# Mutating a nanobody against a Traorella HTH domain-containing protein

The target is an HTH domain-containing protein from Traorella: MQPPLTRGQLKCLLMGVITQKAACEGIRGIDIASALGVSRASIRKILAILTEKGYLVHQKQQVYLLSDTGKEMIDRIFPLYEKIFCYFHQIVHLSEFDAREGALALVITLNEDNLKDLCKHL

The starting nanobody, numbered sequentially along its chain: QVQLVESGGGLVQAGGSLRLSCAASGFTSSFYQTAWYRQAPGKEREWVAAIIGLGSITKYADSVKGRFTISRDNAKNTVYLQMNSLKPEDTAVYYCYVYGSRDYWGQGTQVTVSA

Here is the predicted structure of the unmutated complex.
Amino acid sequence: MQPPLTRGQLKCLLMGVITQKAACEGIRGIDIASALGVSRASIRKILAILTEKGYLVHQKQQVYLLSDTGKEMIDRIFPLYEKIFCYFHQIVHLSEFDAREGALALVITLNEDNLKDLCKHL
Amino acid sequence: QVQLVESGGGLVQAGGSLRLSCAASGFTSSFYQTAWYRQAPGKEREWVAAIIGLGSITKYADSVKGRFTISRDNAKNTVYLQMNSLKPEDTAVYYCYVYGSRDYWGQGTQVTVSA
Repeated sequence: MQPPLTRGQLKCLLMGVITQKAACEGIRGIDIASALGVSRASIRKILAILTEKGYLVHQKQQVYLLSDTGKEMIDRIFPLYEKIFCYFHQIVHLSEFDAREGALALVITLNEDNLKDLCKHL
Repeated sequence: QVQLVESGGGLVQAGGSLRLSCAASGFTSSFYQTAWYRQAPGKEREWVAAIIGLGSITKYADSVKGRFTISRDNAKNTVYLQMNSLKPEDTAVYYCYVYGSRDYWGQGTQVTVSA
């Protein structure tokens, strides 16, 4: 089993999925940097690491596609993110921004089994 | 076998409303994205709106934000595009795009907005 992604790497991957217009158009580093409020250079470095670890495939310039490994991870993790986001936004009435940041914080911090257990109670 | 059935296009006066539907069947993946694209005569196809996963993430092009609403009925596996306050520049063929294990495109439905 490959070593896990760092919290920052996982957040960046999830934000790529959140910010992309459509899967066929890919994940753009500039959109992630804007959404997270960080430099384009910082995101470019993380995207390179995600590519090296096999989660992304560099298409051209600053556009990336999910690899098969990336798709498998997103299919497993993203529904957990969505459940928590919807609880925060729709039930607790947090703003879209706070619901997103809160849900991301839980997903990158808790292990998958604990996230699944949390989602059963939502 | 994957099937996409688009419906809801037609002729409408400016200021009017239309609701487009994209019914998807045959998908085996639990994760997919649906988007609407449109192509006006003599122009390139442009992205209009998208809905991801269970429907928690919706996005809109600036040109339609506030007028169009994308939504999903998970029980029917159908995505809707509610188009309000329609303008002549919204005239185009509207295409459903679905992402699952691969990319799928519908055949398109014509929307015509008269002055």

All structures and outcomes here are computed, not measured in experiments.

## Trial 1: Y32L/I52L/G100S

The binder's I52, in CDR2, rests against target F78, while Y32 in CDR1 and G100 in CDR3 make no steady contact. How does Y32L/I52L/G100S affect the predicted favourability of binding?

It rises sharply, and this design becomes the current lead. L52 still meets F78, and L32 and S100 have no lasting contact. Elsewhere, binder S29 gains a hydrogen bond to target D75, while binder S56 and I57 lose packing against E82 and I18, respectively. The loops may settle differently, but no single mutation can be credited.

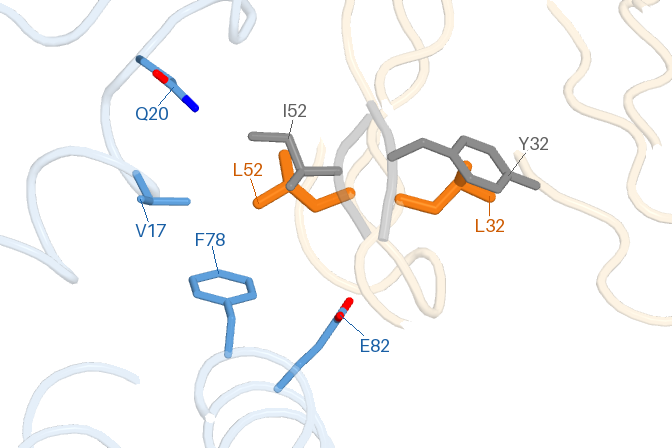
I52L and Y32L near target V17, Q20, F78 and E82, with old side chains gray, new ones orange and target residues blue. Here and below, any dashes link polar atoms that lie close in one sampled model; a bond that most other predictions lack is treated as absent in the text.

## Trial 2: S101R

Binder S101, in CDR3, only grazes target K71 and D75. True or false: relative to the current lead, S101R is predicted to favor binding?

True, and the mutation is carried forward. R101 lies against D75, forms a salt bridge with it and hydrogen-bonds to K71 through its own backbone. Binder S56 also regains its packing against E82. Arginine's reach and positive charge probably suit this acidic spot on the target helix.

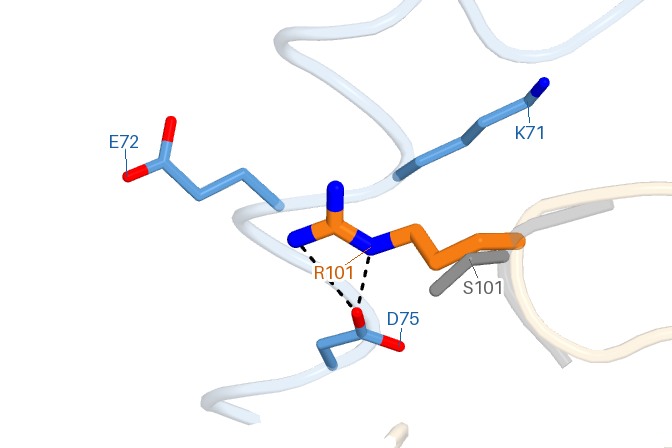
S101R beside target K71, E72 and D75.

## Trial 3: F31I

Binder F31, in CDR1, sits against a hydrophobic patch of target V17, I74 and F78. Could you tell me whether F31I improves the predicted affinity?

No, it drops, so the current lead stays. I31 makes no steady contact. Binder L32 takes over the patch, and S29 loses its bond to D75. The loop appears to rearrange, with leucine an incomplete substitute for the phenyl ring.

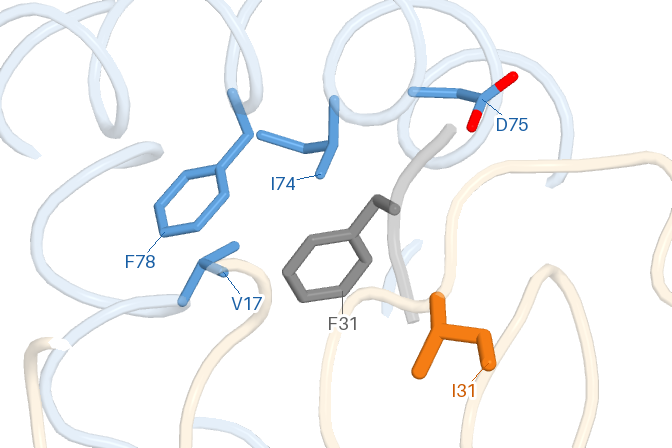
F31I with target V17, I74, D75 and F78.

## Trial 4: L52W/L54N/S56A

In CDR2, L52 touches target F78, L54 meets E82 and bonds to it through the binder backbone, and S56 hydrogen-bonds to E82 while touching F85. Is modelled binding better or worse with L52W/L54N/S56A?

Neither; it looks about equal, and the mutations are not kept. W52 reaches Q20 as well as F78, N54 adds a bond to E82's backbone, and A56 leaves E82 to lie against F85 and C86. Among other shifts, binder K59 loses its bond to Q20. Gains and losses may cancel.

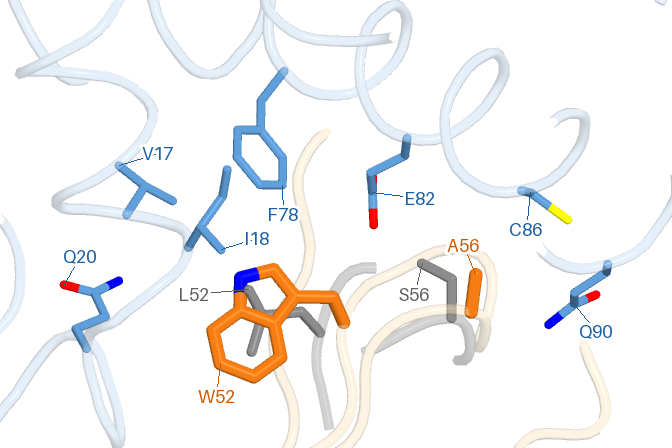
L52W and S56A among target V17, I18, Q20, F78, E82, C86 and Q90.

## Trial 5: Q33R

Binder Q33, in CDR1, rests on target A22 and hydrogen-bonds to the backbone of A23. Does Q33R make the modelled association less stable?

Yes, much less, and it is discarded. R33 bonds to Q20 instead. Binder F31 leaves V17 and I74 and picks up E82, and S29 loses D75. Arginine seems unable to reproduce glutamine's fit, unsettling the rest of CDR1.

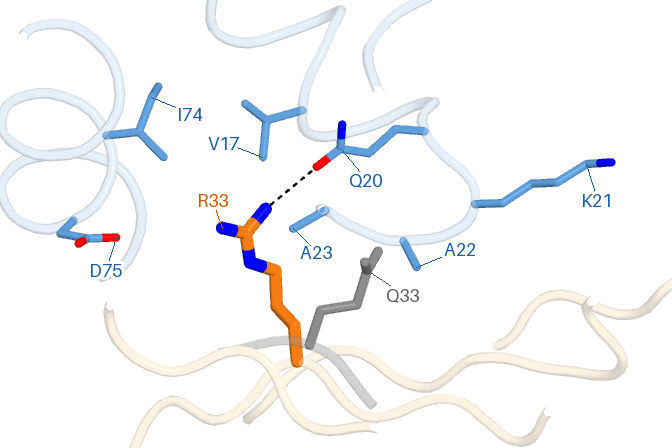
Q33R with target V17, Q20 to A23, I74 and D75.

## Trial 6: Q33K/L52Y/D103N

Binder Q33 holds target A22 and A23, L52 touches F78, and D103 in CDR3 brushes A23 and C24. What does Q33K/L52Y/D103N do to the predicted favourability of binding?

It falls steeply, leaving the current lead in place. The variant has no reliable binding geometry, so its contacts cannot be read. Losing Q33 is a plausible cause, given the previous trial, but the mutations are not separated.

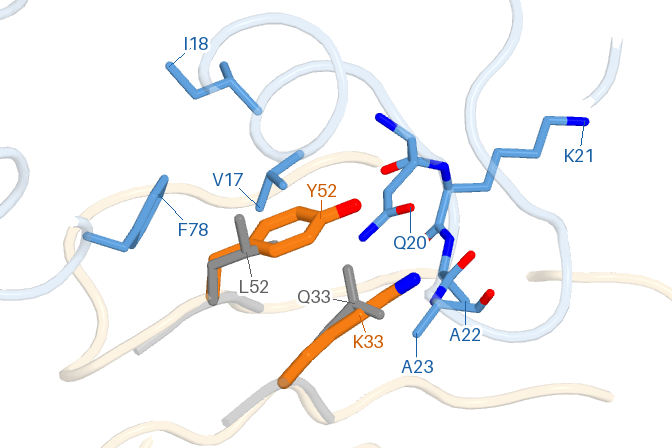
Q33K and L52Y, laid onto the earlier design's pose, near target V17, I18, Q20 to A23 and F78.

## Trial 7: F31Y

Binder F31 covers target V17, I74 and F78. True or false: F31Y is expected to favor binding over the current lead?

False; it is predicted to disfavor binding strongly and is dropped. Y31 touches the same residues, and the only loss is binder R101's packing against D75. The contacts hardly explain so large a decline, though burying a polar hydroxyl against a hydrophobic patch could be costly.

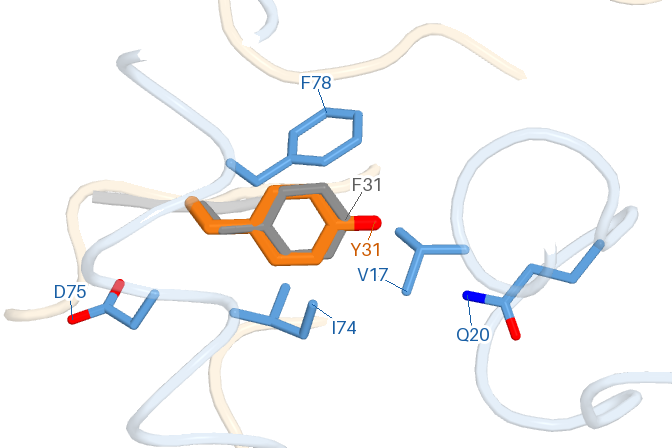
F31Y with target V17, Q20, I74, D75 and F78.

## Trial 8: D103M

Binder D103 lies at the fringe of target A23 and C24. Would you tell me whether D103M improves the computed affinity?

No, it drops a long way, so aspartate stays. M103 settles against C24 and no contact is lost, which leaves the result unexplained. Aspartate might help shape CDR3, but that is conjecture.

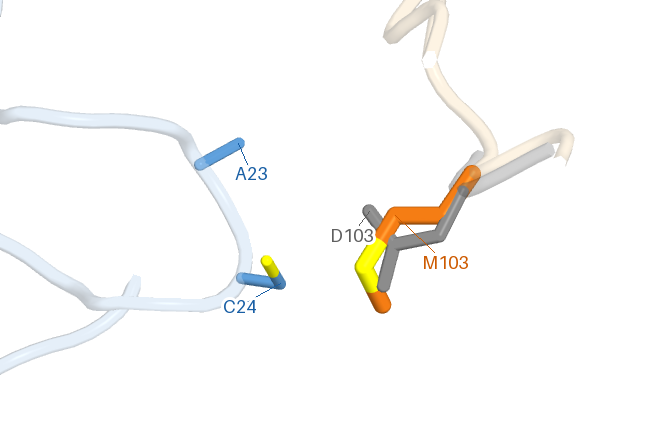
D103M beside target A23 and C24.

## Trial 9: S56I

Binder S56 hydrogen-bonds to target E82 and touches both E82 and F85. Does S56I leave predicted binding better or worse than in the current lead?

Neither; the two look about level, and serine is retained. I56 gives up E82 and lies along F85, C86 and Q90. Binder I57 also reaches F85, while S29 loses D75. Added nonpolar contact probably offsets the lost hydrogen bonds.

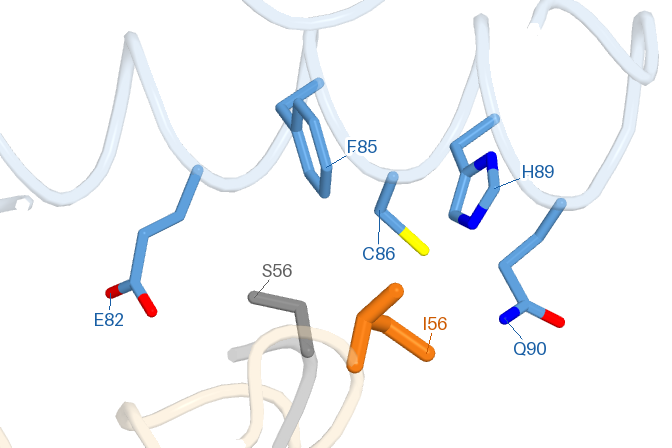
S56I with target E82, F85, C86, H89 and Q90.

## Trial 10: K59Y

Binder K59, in CDR2, touches target T19 and hydrogen-bonds to the backbone of I18, T19 and Q20. Is the modelled association less stable with K59Y?

Yes, far less, and lysine remains. Y59 keeps only the bond to I18. The target helix ends here, and lysine's charged, flexible tip probably caps its exposed carbonyls in a way that tyrosine's hydroxyl cannot.

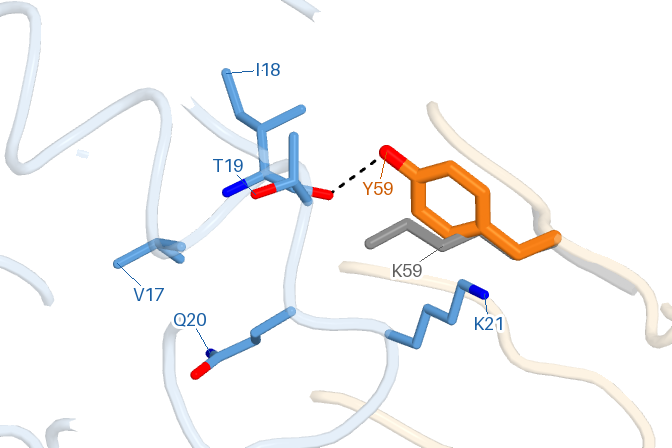
K59Y beside target V17 to K21.

## Trial 11: Q33R/L54R/R101S

Binder Q33 meets target A22 and A23, L54 meets E82, and R101 engages K71 and D75. How does the predicted favourability of binding respond to Q33R/L54R/R101S?

It goes down substantially, and nothing is carried forward. R33 again turns to Q20, with F31 leaving V17 and I74. R54 keeps only the backbone bond to E82, forming no salt bridge, and S101 merely skims K71. Earlier trials suggest that positions 33 and 101 both contribute; L54R's share is unknown.

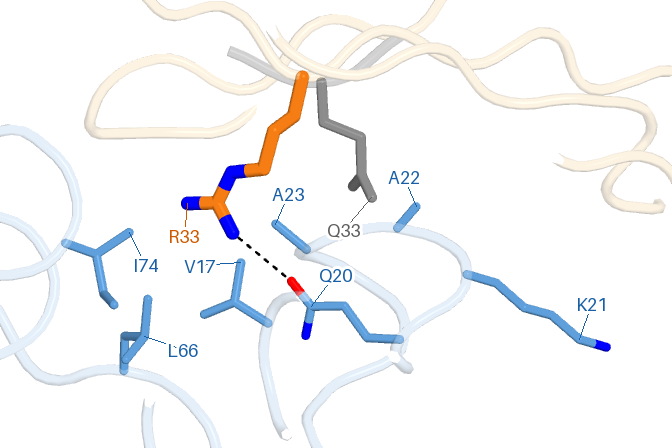
Q33R with target V17, Q20 to A23, L66 and I74.

## Trial 12: G53H

Binder G53, in CDR2, has only a glancing contact with target E82. True or false: G53H is predicted to favor binding?

False; modelled binding is essentially unaffected, and the current lead stands. H53 remains marginal to E82, while binder L54 gains contact with C86. There seems to be room for a side chain here, but little for histidine to engage.

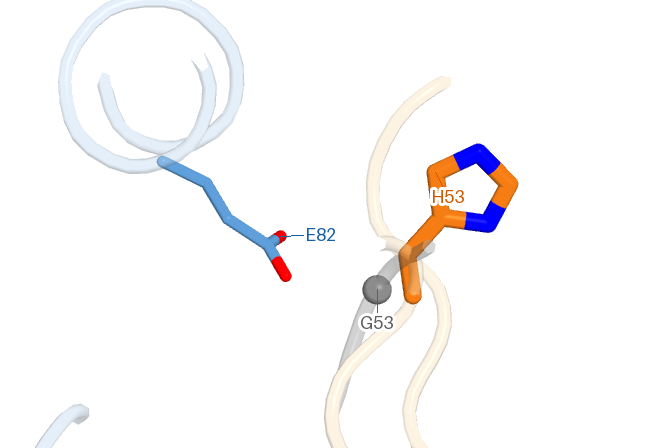
G53H near target E82.

## Trial 13: F31Y/Q33F/L54K

Binder F31 covers target V17, I74 and F78, Q33 holds A22 and A23, and L54 rests on E82. May I ask whether F31Y/Q33F/L54K improves the predicted affinity?

No, it declines greatly, and the variant is set aside. Its placement on the target is too uncertain to assign contacts. F31Y is costly alone and Q33's bond cannot survive as phenylalanine, so the result says little about L54K.

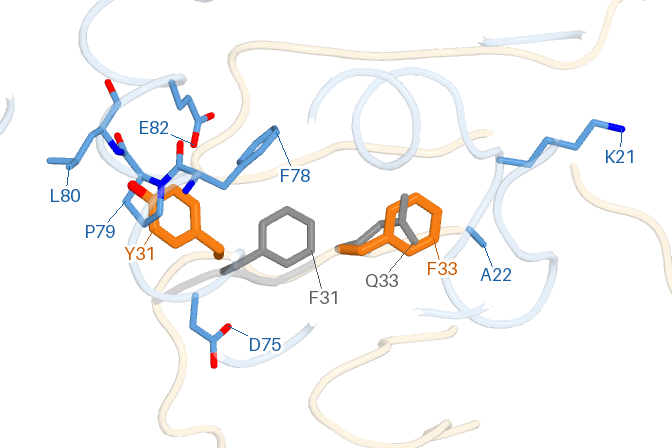
F31Y and Q33F, laid onto the earlier design's pose, near target K21, A22, D75, F78 to L80 and E82.

## Trial 14: F31Y/Q33R/R101S

Binder F31 occupies the target's hydrophobic patch, Q33 bonds to A23, and R101 pairs with D75. Is the binder expected to bind better or worse with F31Y/Q33R/R101S?

Much worse, so the current lead is unchanged. No dependable arrangement of the complex emerges. Each substitution is individually less favorable than the lead's residue, and together they evidently fail to compensate for one another.

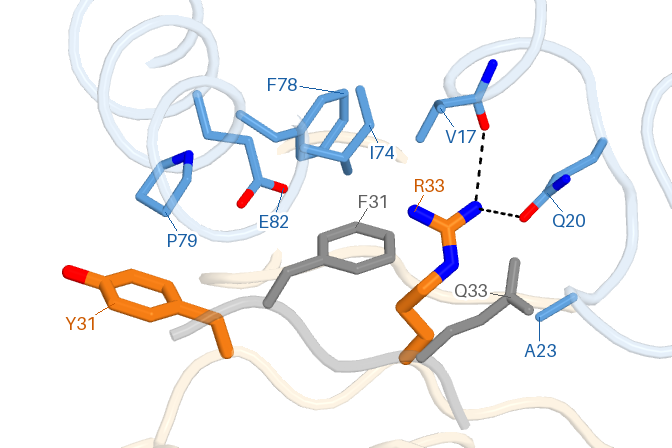
F31Y and Q33R with target V17, Q20, A23, I74, F78, P79 and E82.

## Trial 15: R101H

Binder R101 lies against target D75, forms a salt bridge with it and makes a backbone bond to K71. Does R101H make the computed association less stable?

Yes, markedly, and arginine is kept. H101 retains only a hydrogen bond to D75. Histidine is shorter and mostly uncharged at neutral pH, so, like serine, it probably cannot supply the ion pair this site favors.

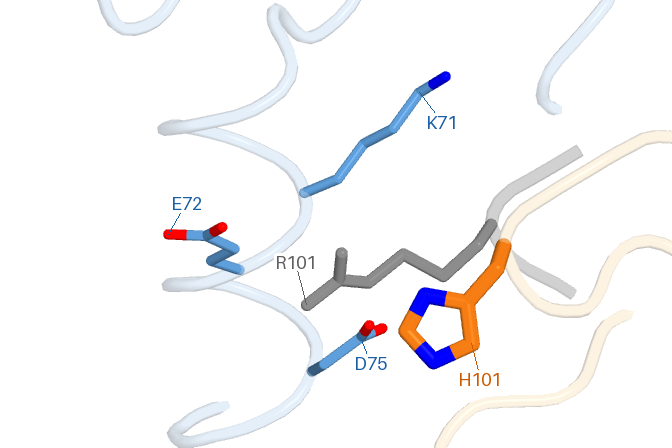
R101H beside target K71, E72 and D75.

## Trial 16: L52S/L54I/S56D

Binder L52 touches target F78, L54 and S56 both hydrogen-bond to E82, and S56 also meets F85. Which way does L52S/L54I/S56D move the predicted favourability of binding?

Far down, and the mutations are rejected. The binder shifts on the target: S52 loses F78, I54 touches E82 without bonding, and D56 keeps only F85. Binder F31 also leaves V17 and I74. Lost hydrophobic bulk at 52 and repulsion between D56 and E82 are plausible causes, though neither is isolated.

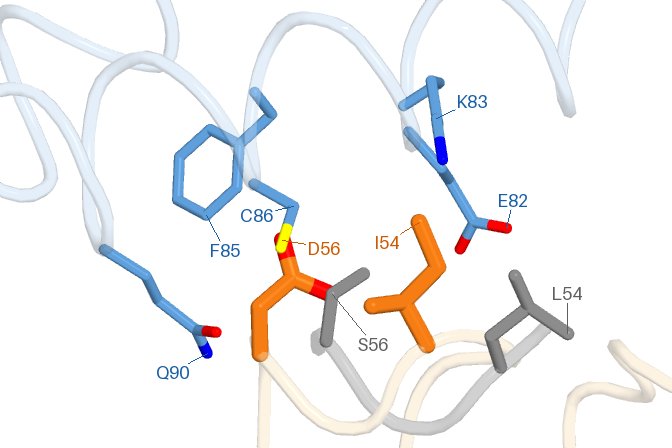
S56D and L54I with target E82, K83, F85, C86 and Q90.

## Trial 17: Q33F

Binder Q33 sits on target A22 and bonds to A23's backbone. True or false: Q33F is predicted to favor binding relative to the current lead?

False; it is expected to disfavor binding heavily and is not adopted. F33 lies against K21 and A22 but cannot make the hydrogen bond. As with arginine, F31 loses V17 and I74 and S29 loses D75, suggesting that glutamine helps position CDR1.

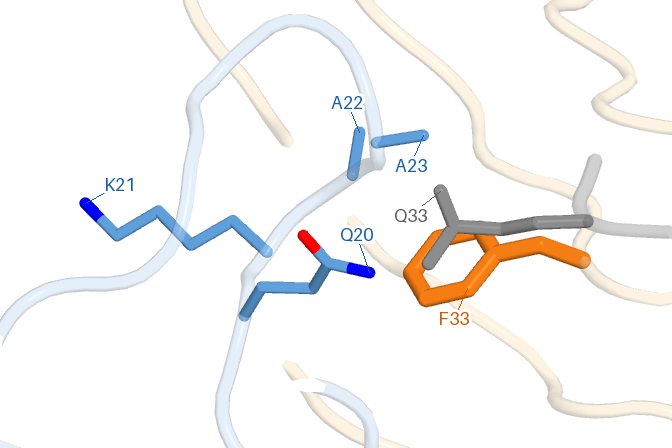
Q33F beside target Q20 to A23.

## Trial 18: Q33L

Binder Q33 contacts target A22, with its amide bonded to A23's backbone. Could you say whether Q33L improves the modelled affinity?

No, it falls considerably, so glutamine stays. The complex is too uncertain for contacts to be described. Leucine is close to glutamine in size, which suggests that the amide matters and that excess bulk is not the whole problem with other replacements.

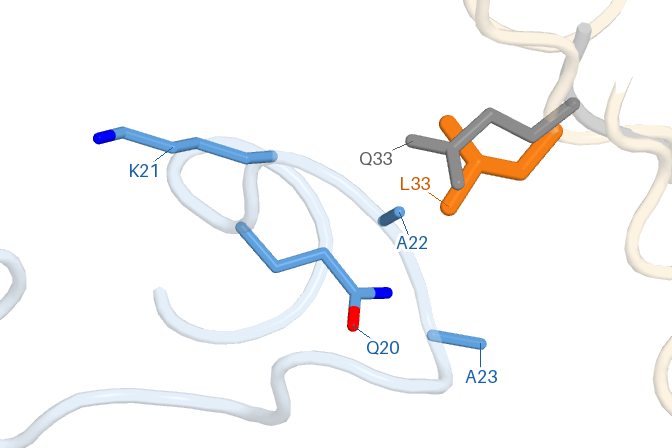
Q33L beside target Q20 to A23.

## Trial 19: Y97L

Binder Y97, in CDR3, lies against target A22 and C24 and hydrogen-bonds to C24's backbone. Does Y97L leave predicted binding better or worse?

Far worse, and tyrosine is retained. L97 only brushes A22 and C24, and binder F31 loses V17. Leucine probably lacks both the reach to fill this space and the hydroxyl to bond there.

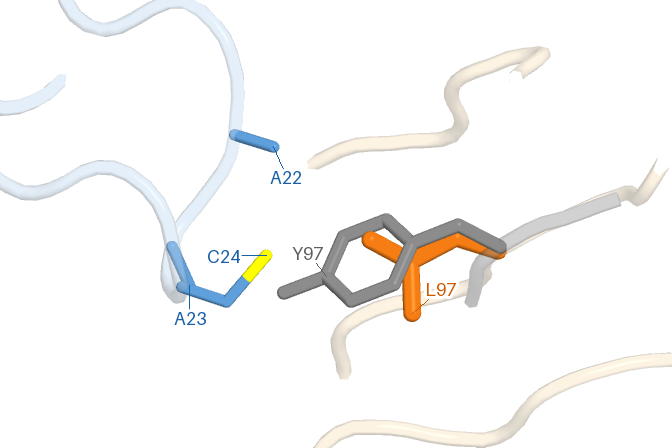
Y97L with target A22, A23 and C24.

## The resulting design and what the target asks of a binder

The best design overall comes from trial 2 and carries Y32L/I52L/G100S/S101R. It has a confidently modelled interface and is predicted to bind far better than the starting nanobody.

Its sequence: QVQLVESGGGLVQAGGSLRLSCAASGFTSSFLQTAWYRQAPGKEREWVAAILGLGSITKYADSVKGRFTISRDNAKNTVYLQMNSLKPEDTAVYYCYVYSRRDYWGQGTQVTVSA

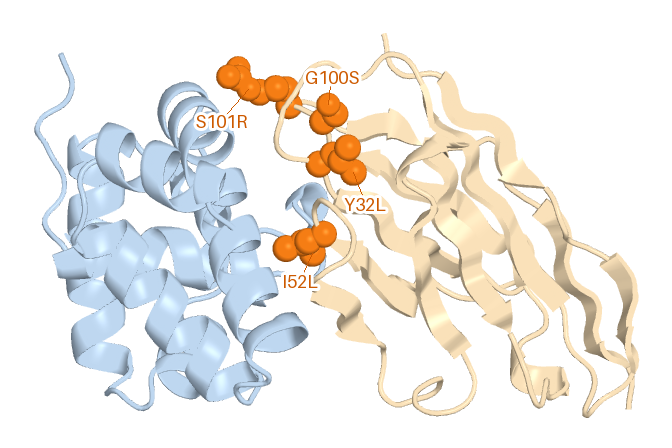
The whole final complex, with the target pale blue, the binder pale orange and side chains that differ from the start as orange spheres.

The predictions favor precise hydrogen bonding to the target's backbone from I18 to C24. On the binder, that means lysine at 59, glutamine at 33 and tyrosine at 97. Framework residues W47 and Y37 add bonds to target K21 and E25, and Y99 touches A23 and K71, though none of these is varied.

They also favor phenylalanine at binder 31 against target V17, I74 and F78, a sizeable hydrophobic residue at 52 beside F78, and arginine at 101 to pair with D75. Binder positions 53, 54 and 56, near target E82, seem more forgiving, though no variant there shows a gain.

The changes to avoid are replacing Q33, K59 or Y97, putting tyrosine or isoleucine at 31, giving up the arginine at 101, and introducing methionine at 103. Combining a small polar residue at 52 with an acid at 56 also looks risky.